Side-chain replacements in a nanobody against a RES domain-containing protein from Bacteroidota

Target: MEVFRLSSSKYANDLSGTGAKIHGGRWNRKGDAVLYTAGTRALALVEVLVHTTNAYLPLNYQLITIYIPDDSILTIPTKSLPEDWNNIEPSESTSKISTAWLNANEYLSLRVPSVVVEGEYNFLINPLHADFSKVKILRMEDFNFDNRLLKH

Starting nanobody (numbered sequentially, not by an antibody scheme): QVQLVESGGGLVQAGGSLRLSCAASERTDYPTSMGWFRQAPGKEREFVAAITWFGDRTDYADSVKGRFTISRDNNKNTISLQMNSLKPEDTAVYYCAAARSFRPVTRPTPYTHWGQGTQVTVSS

Structure prediction before any mutation:
Amino acid sequence: MEVFRLSSSKYANDLSGTGAKIHGGRWNRKGDAVLYTAGTRALALVEVLVHTTNAYLPLNYQLITIYIPDDSILTIPTKSLPEDWNNIEPSESTSKISTAWLNANEYLSLRVPSVVVEGEYNFLINPLHADFSKVKILRMEDFNFDNRLLKH
Amino acid sequence: QVQLVESGGGLVQAGGSLRLSCAASERTDYPTSMGWFRQAPGKEREFVAAITWFGDRTDYADSVKGRFTISRDNNKNTISLQMNSLKPEDTAVYYCAAARSFRPVTRPTPYTHWGQGTQVTVSS
């Protein structure tokens, strides 16, 4: 199946999960390498926009289409998540789940609900899983943000 | 540390029912698969049933399929085993166990935490 990542041109070829490892996130602790991808192009875009603090849209971005095997995805039902999973400020509840997924190392990918767009999903990919060698960049396309995304 | 405590064992006539429960002493910090095993005197510990942390996947030993039902309540941090149509062959000590896995685990080796067991005796 295809998943999507919107990234600066500098890091577009980097599937290591190093950025997430350094900074941590909702679904990973600092020190855990995880590649974040979105289930749709539109979700990848929205995920970038909600995390930007700049008044200007990013420049020199690429839309990265990534192939992942679809036979190694752990799916988390929304009703099985901790009650605080979608808090604006992330708690440890979501990162504890992904730490367990990484430690078990049974599934290449973890499908999680998007906090930003209800009914859509992000795909976390374990770069240390044996099947990560099957993960491939299919396309990298120059991406220009529509200036109307900054209107008021 | 997680401790597993079984309850609900006892003496029952063949054809009867029992419900076993297993409570964790504290909430685990990670999702775990949980299961039931049993051991009769002079026999090896055998798999009975397993359930994933999400409760969406289960597995059963062939000898208990259709008679036993495993269930999970993550709010109470418990699993249960509903045992119907009990037979004398079901007589054993029943153990609750937990493994760091997202799959139903049918072998004892991946299980890192075990309860003390509860006796089930089925008389004819």
């Amino acid at each position: 199946m295809e998943v999507f990542r919107l990234s600066s041109s500098k890091y577009a070829n980097d599937l290591s999960g190093t950025g997430a490892k350094i900074h941590g996130g909702r679904w990973n602790r600092k020190g855990d390498a995880v590649l974040y991808t979105a289930g749709t192009r539109a979700l990848a875009l929205v995920e970038v926009l909600v995390h930007t603090t700049n008044a200007y849209l990013p420049l020199n971005y690429q839309l990265i289409t990534i192939y992942i095997p679809d036979d190694s995805i752990l799916t988390i039902p929304t009703k099985s998540l901790p009650e605080d999973w979608n808090n604006i400020e992330p708690s440890e509840s979501t990162s504890k789940i992904s730490t367990a997924w990484l430690n078990a190392n049974e599934y290449l990918s973890l499908r999680v609900p998007s906090v930003v767009v209800e009914g859509e999903y992000n795909f976390l990919i374990n770069p240390l899983h044996a099947d990560f060698s099957k993960v491939k960049i299919l396309r990298m396309e120059d991406f220009n943000f529509d200036n109307r995304l900054l209107k008021h | 540390q997680v401790q597993l405590v079984e309850s609900g064992g006892g003496l029952v006539q063949a054809g009867g029912s029992l419900r076993l429960s297993c409570a964790a002493s504290e909430r685990t910090d990670y999702p775990t698969s949980m299961g039931w095993f049993r051991q009769a005197p002079g026999k090896e510990r055998e798999f009975v049933a397993a359930i994933t942390w999400f409760g969406d996947r289960t597995d059963y030993a062939d000898s208990v399929k259709g008679r036993f039902t495993i269930s999970r309540d993550n709010n109470k941090n418990t699993i249960s085993l509903q045992m119907n149509s009990l037979k004398p062959e079901d007589t054993a000590v029943y153990y609750c166990a937990a493994a760091r896995s997202f799959r139903p685990v049918t072998r004892p080796t991946p299980y890192t935490h075990w309860g003390q067991g509860t006796q089930v005796t089925v008389s004819s």

Every structure here was computed, and every verdict on binding comes from a prediction of the interface rather than a measurement.

1. Phe54Leu, in CDR2, improved the modelled interface and became the working design. The phenylalanine had rested against the target's Ile76, Pro77 and Ser80, while leucine reached only Ile76 and Pro77. Either side chain is a reasonable hydrophobic partner for this loop, and the contacts do not explain the gain.

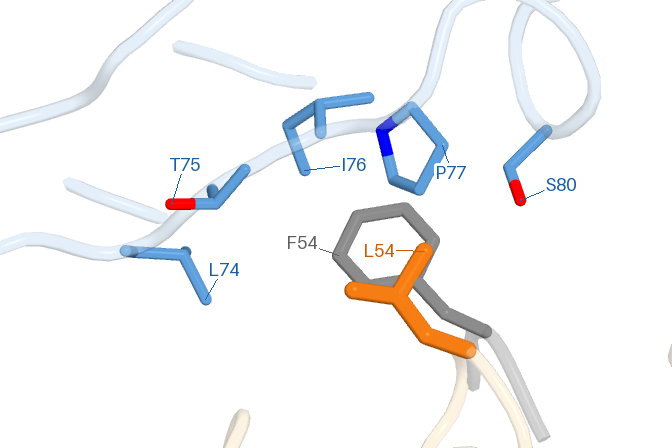
Phe54Leu beside target Ile76, Pro77 and Ser80, with the old side chain gray, the new one orange and target residues blue. Dashes in these pictures mark polar contacts in a single prediction; the text counts only contacts that most of the models share.

2. With Asp29Trp/Tyr30Ser/Arg57Ile/Ser101Lys, the modelled interface deteriorated sharply, and no reliable pose emerged. In the working design, Asp29 formed a salt bridge with target Lys96, Tyr30 lay against target Thr99 and Ala100, and Arg57 and Ser101 hydrogen-bonded to target Tyr107 and Glu106, respectively. All three CDRs changed together, so no single replacement can be blamed.

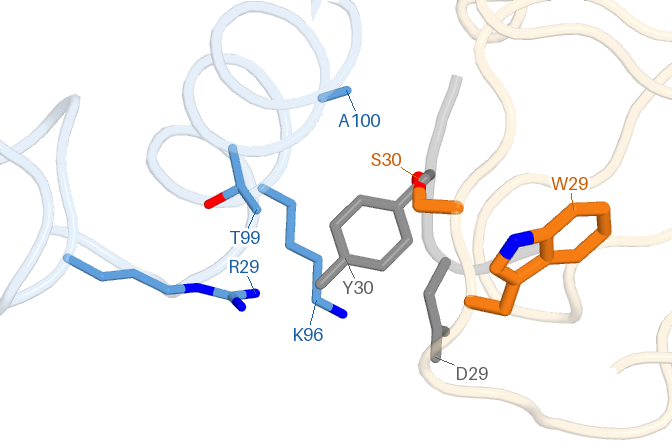
Tyr30Ser and Asp29Trp near target Arg29, Lys96, Thr99 and Ala100.

3. Asp29Asn/Tyr30Trp/Pro31Ser/Arg103Leu also brought a large deterioration, leaving the placement uncertain. The variant neutralized the partner of target Lys96, enlarged the ring at 30 and removed a proline that had touched target Ile97 and Ala100. Leucine also could not reproduce the hydrogen bond from Arg103 to the backbone of target Glu106. Any of these might have contributed.

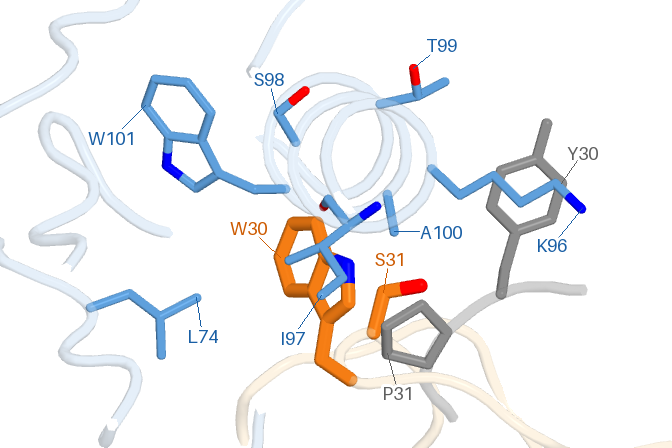
Tyr30Trp and Pro31Ser laid onto the earlier pose, near target Lys96, Ile97, Thr99 and Ala100.

4. Phe102Leu, in CDR3, was enough by itself to make the modelled interface deteriorate severely, with no dependable pose. Phe102 had nestled among the target's Leu74, Ala100, Trp101 and Ala104 while its backbone hydrogen-bonded to Glu106. Leucine is hydrophobic too, but smaller and not flat, which suggests that this patch depends on the size and shape of the phenyl ring.

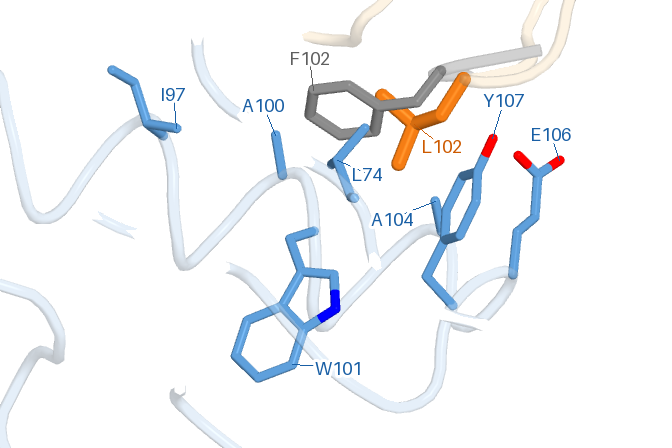
Phe102Leu among target Leu74, Ala100, Trp101, Ala104 and Glu106.

5. Tyr30Phe/Leu54Lys/Ser101Tyr caused a steep deterioration, and the nanobody could not be placed with confidence. Position 30 lost only a hydroxyl, but position 54 put a charge where leucine had met target Ile76 and Pro77, and a bulky ring replaced the serine bonded to target Glu106. The latter two look more disruptive chemically, though this variant did not separate them.

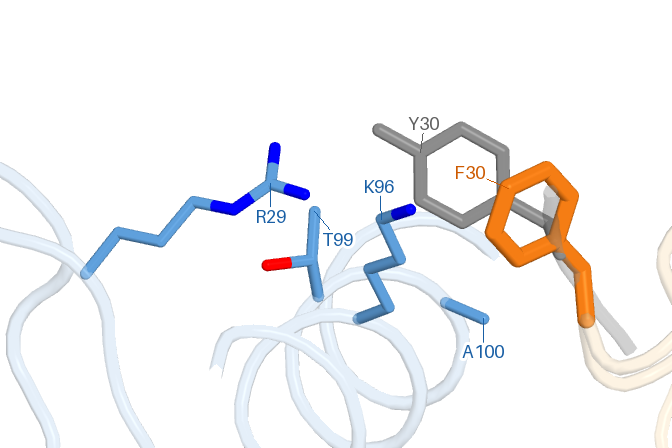
Tyr30Phe laid onto the earlier pose, near target Lys96, Thr99 and Ala100.

6. The modelled interface improved with Ala99Arg/Arg103Lys/Tyr111Asp, all in CDR3, and these replacements joined the working design. Positions 99 and 111 had no persistent target contact before or after. Lys103 still leaned on target Tyr107 but gave up the arginine's interactions with Glu106.

The pose also shifted. Asp29 gained a backbone hydrogen bond to target Asn103, Tyr30 packed against that same residue, and Pro31 reached target Ala104. Meanwhile, Asp29 lost its salt bridge to target Lys96, Leu54 left target Pro77, and Arg57 lost its bond to target Tyr107. The new seating of CDR1 on the target helix may account for the gain, but no individual replacement can take the credit.

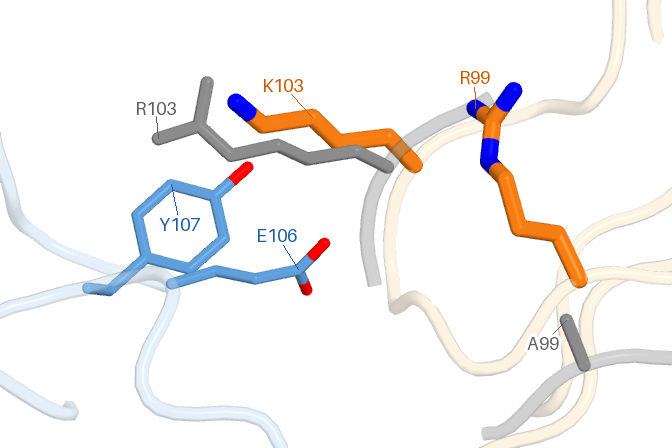
Arg103Lys and Ala99Arg, shown with target Glu106 and Tyr107.

7. After Thr28Ile/Tyr30Asp/Pro31Glu, the modelled interface deteriorated greatly and no convincing pose remained. Thr28 had only grazed target Lys96, whereas Tyr30 had packed against target Asn103 and Pro31 against target Ala100 and Ala104. Two new carboxylates facing this uncharged surface would probably be costly to strip of water, and losing the proline may have loosened CDR1.

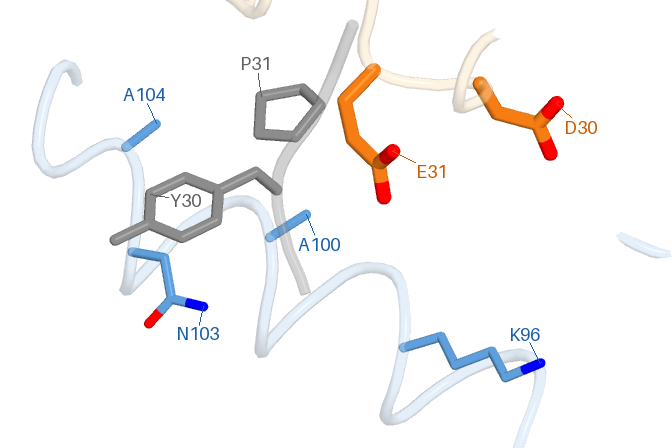
Pro31Glu and Tyr30Asp near target Ala100, Asn103 and Ala104.

8. Asp56Leu, in CDR2, made the modelled interface deteriorate. The aspartate had sat against target Pro77, but leucine moved onto target Ile76, with which the binder's Leu54 lost contact. Phe102 picked up target Tyr107, without that making up the difference. The added hydrophobic side chain seems to have displaced its neighbour instead of extending the packing.

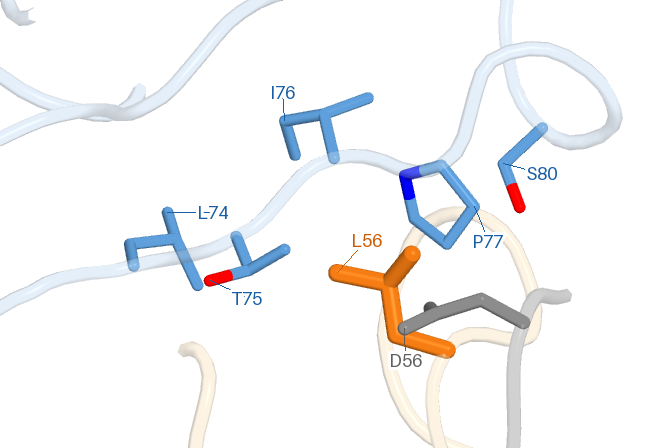
Asp56Leu beside target Ile76 and Pro77.

9. Tyr30Thr produced a large deterioration. Tyrosine had packed against target Asn103, while threonine found no lasting partner. The losses spread: Asp29 gave up its backbone bond to target Asn103, Pro31 left target Ala104, and Trp53 left target Ala100. New contacts from Leu54 to target Leu74 and Ser80, and from Phe102 to target Tyr107, did not compensate. The tyrosine apparently helped hold the surrounding residues against the helix.

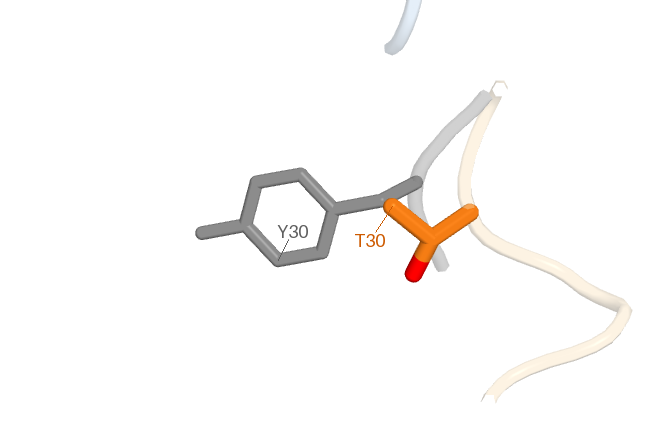
Tyr30Thr with the old binder laid onto the new pose, where no target residue is close enough to be drawn.

10. With Lys103Trp, the modelled interface deteriorated drastically and the pose became unreliable. Lysine, like the arginine before it, had lain against target Tyr107. Both are flexible and positively charged, which may suit a spot between that ring and the acidic target Glu106 better than a rigid, neutral indole does.

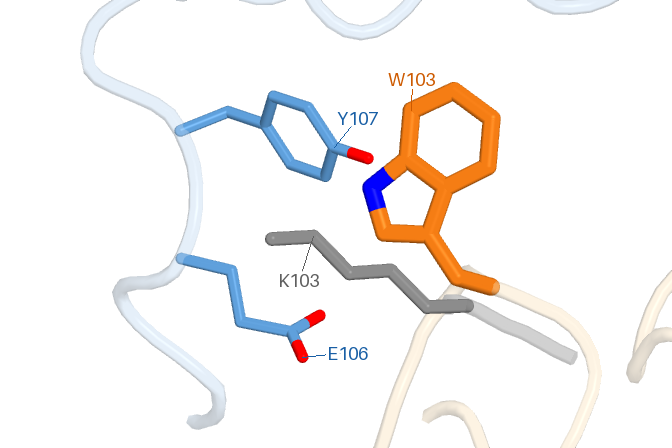
Lys103Trp laid onto the earlier pose, next to target Glu106 and Tyr107.

11. Thr32Ile/Trp53Leu/Leu54Phe/Arg100Asn led the modelled interface to deteriorate. Where Leu54 had touched only target Ile76, phenylalanine added Ser80 and Ile97, along with a backbone hydrogen bond to Ser80. However, Leu53 lost the tryptophan's packing on target Ala100. Position 32 stayed out of steady contact, and position 100 still just brushed target Glu106. The loss of Trp53 is a plausible cause, though it was never tested alone.

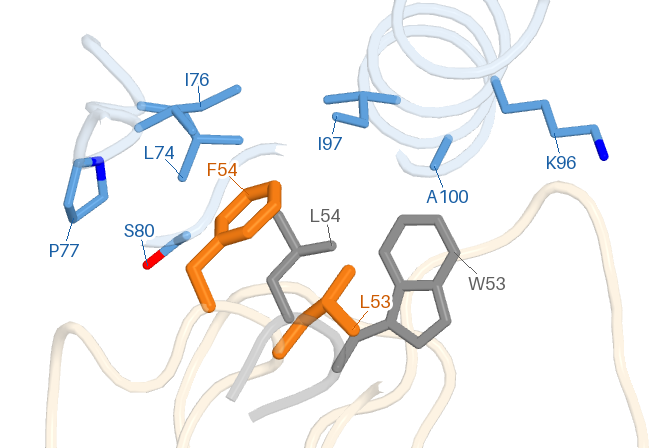
Leu54Phe and Trp53Leu near target Ile76, Ser80, Ile97 and Ala100.

12. Thr28Val/Leu54Phe/Arg57Ser/Arg100Gln improved the modelled interface and became the working design. Phe54 now spanned target Ile76, Pro77, Ser80 and Ile97, with a backbone hydrogen bond to Ser80. Val28 and Gln100 shed marginal contacts with target Lys96 and Glu106, respectively, and position 57 had no steady partner either way. The broader packing at 54, this time with Trp53 retained, may have helped, but it was not isolated. Since leucine had done better in variant 1, the preference here may depend on the pose.

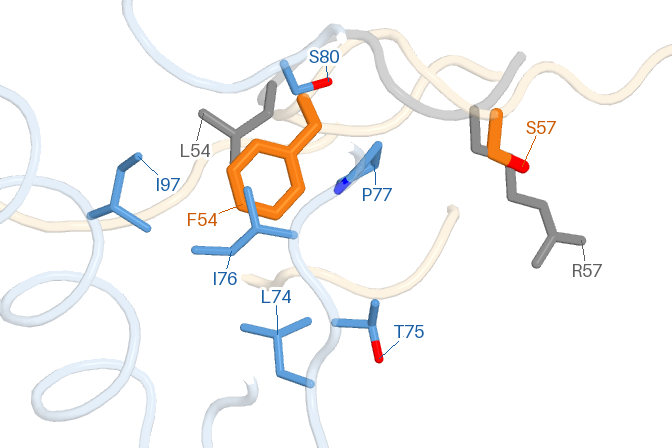
Leu54Phe and Arg57Ser, shown with target Ile76, Pro77, Ser80 and Ile97.

13. A severe deterioration followed Asp29Ser/Asp56Tyr/Phe102Tyr, with no trustworthy pose. By now, the binder's Asp29 formed a salt bridge with the target's Arg29, touched Thr99 and bonded through its backbone to Asn103. Serine could not supply that charge. The variant also added bulk beside target Pro77 and a hydroxyl to the ring in the hydrophobic patch, so several explanations remain open.

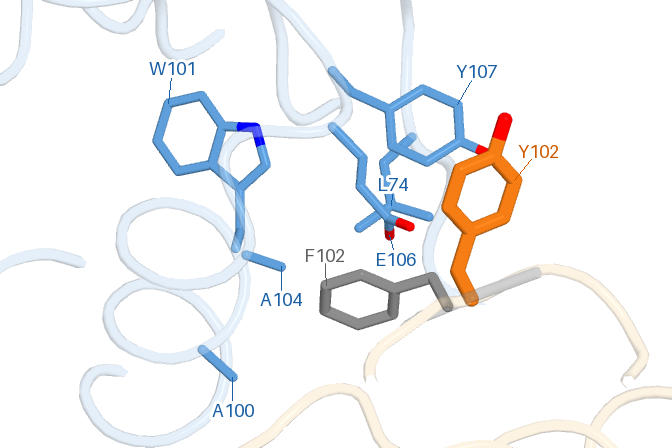
Phe102Tyr laid onto the earlier pose, among target Leu74, Ala100, Trp101 and Ala104.

14. Glu26Arg/Pro31Phe/Asp56Met/Phe102Tyr made the modelled interface deteriorate heavily, again without a clear placement. Glu26 had made no steady contact, but Pro31 and Phe102 had both packed against target Ala100 and Ala104, and Asp56 against target Pro77. Enlarging both residues at the alanines could have crowded the helix. Phe102Tyr recurred here, but only alongside other changes, so its own effect is uncertain.

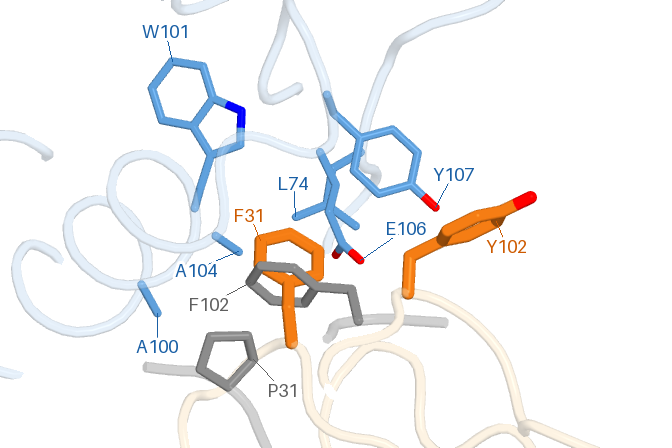
Phe102Tyr and Pro31Phe laid onto the earlier pose, near target Leu74, Ala100, Trp101 and Ala104.

15. Tyr30Asp on its own gave a large deterioration. Aspartate did not keep the tyrosine's packing on target Asn103, and neighbouring Asp29 lost its contacts with target Arg29, Thr99 and Asn103. Phe102 gained target Tyr107, to no net benefit. As with threonine in variant 9, a short side chain at 30 appeared to leave CDR1 poorly supported.

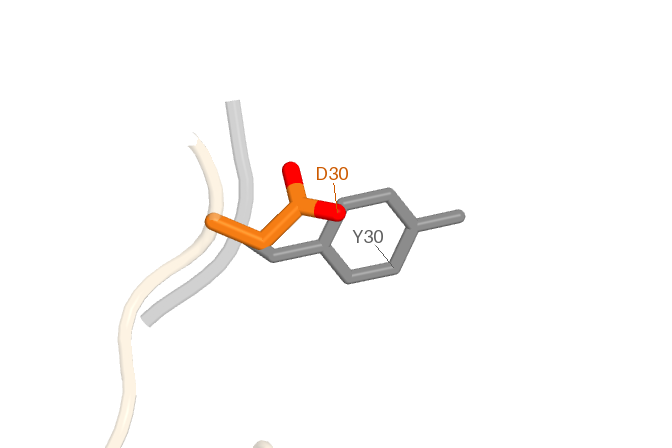
Tyr30Asp with the old binder laid onto the new pose, with no target residue near enough to show.

16. Under Asp29Asn/Tyr30His/Phe102Trp/Lys103Arg, the modelled interface deteriorated sharply and yielded no credible pose. Although conservative in appearance, these replacements removed the charge paired with target Arg29, shrank the ring against target Asn103 and enlarged the one beside target Leu74 and Trp101. Arginine at 103 had been compatible with earlier poses, making it the least obvious suspect.

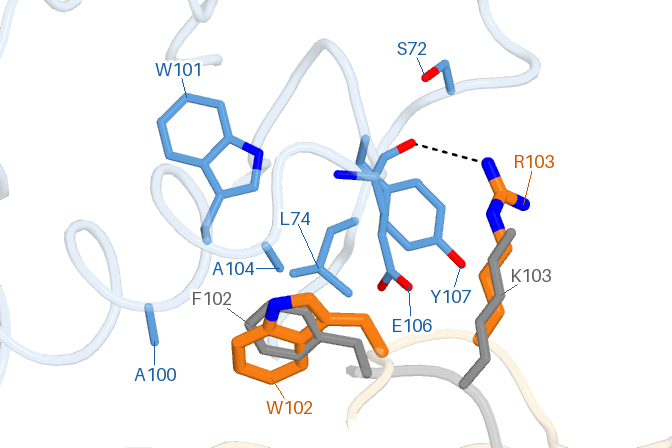
Phe102Trp and Lys103Arg near target Leu74, Trp101, Glu106 and Tyr107.

17. Ser101Leu made the modelled interface deteriorate greatly, leaving the pose unresolved. The serine had hydrogen-bonded to target Glu106. Leucine has no hydroxyl and brings nonpolar bulk toward that carboxylate, so lost bonding, crowding or both could be responsible.

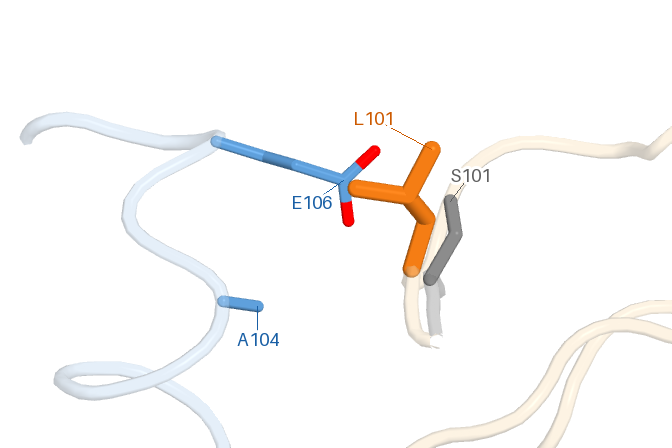
Ser101Leu beside target Ala104 and Glu106.

The best design overall was variant 12, whose modelled interface was confidently placed and greatly improved over the start. It carried Thr28Val/Arg57Ser/Ala99Arg/Arg100Gln/Arg103Lys/Tyr111Asp, with position 54 back at its original phenylalanine.

Final nanobody: QVQLVESGGGLVQAGGSLRLSCAASERVDYPTSMGWFRQAPGKEREFVAAITWFGDSTDYADSVKGRFTISRDNNKNTISLQMNSLKPEDTAVYYCAARQSFKPVTRPTPDTHWGQGTQVTVSS

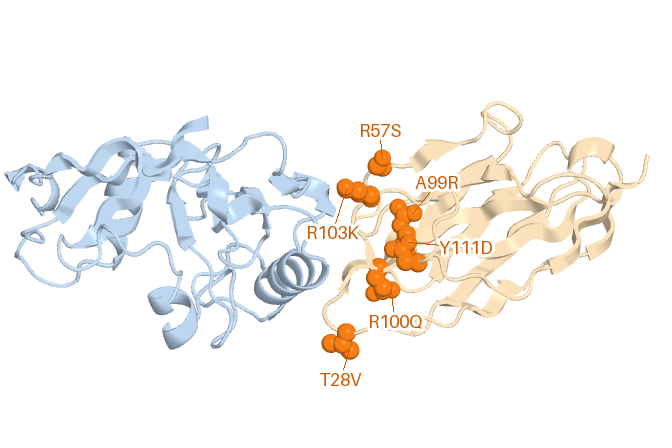
The whole final complex, with the target pale blue, the binder pale orange and side chains that differ from the start as orange spheres.

For this target, the predictions favor a CDR3 that sets Phe102 into the hydrophobic patch of target Leu74, Ala100, Trp101 and Ala104. It is best flanked by a small hydrogen-bonding Ser101 for target Glu106 and a flexible, basic residue at 103 against target Tyr107. In CDR1, they favor the large ring of Tyr30 on target Asn103. The best model also has an acidic Asp29 paired with target Arg29 and a compact Pro31 over the helix alanines, though neither was tested alone. In CDR2, it has Trp53 on target Ala100, Asp56 by target Pro77, and a hydrophobic residue at 54 against target Ile76, where phenylalanine or leucine can serve depending on context.

The clearest things to avoid, judging by the single replacements, are short polar side chains at 30, leucine at 56, 101 or 102, and tryptophan at 103. Binder positions 28, 57, 99, 100 and 111 make no steady target contact in the final model and appear to offer the most room for change.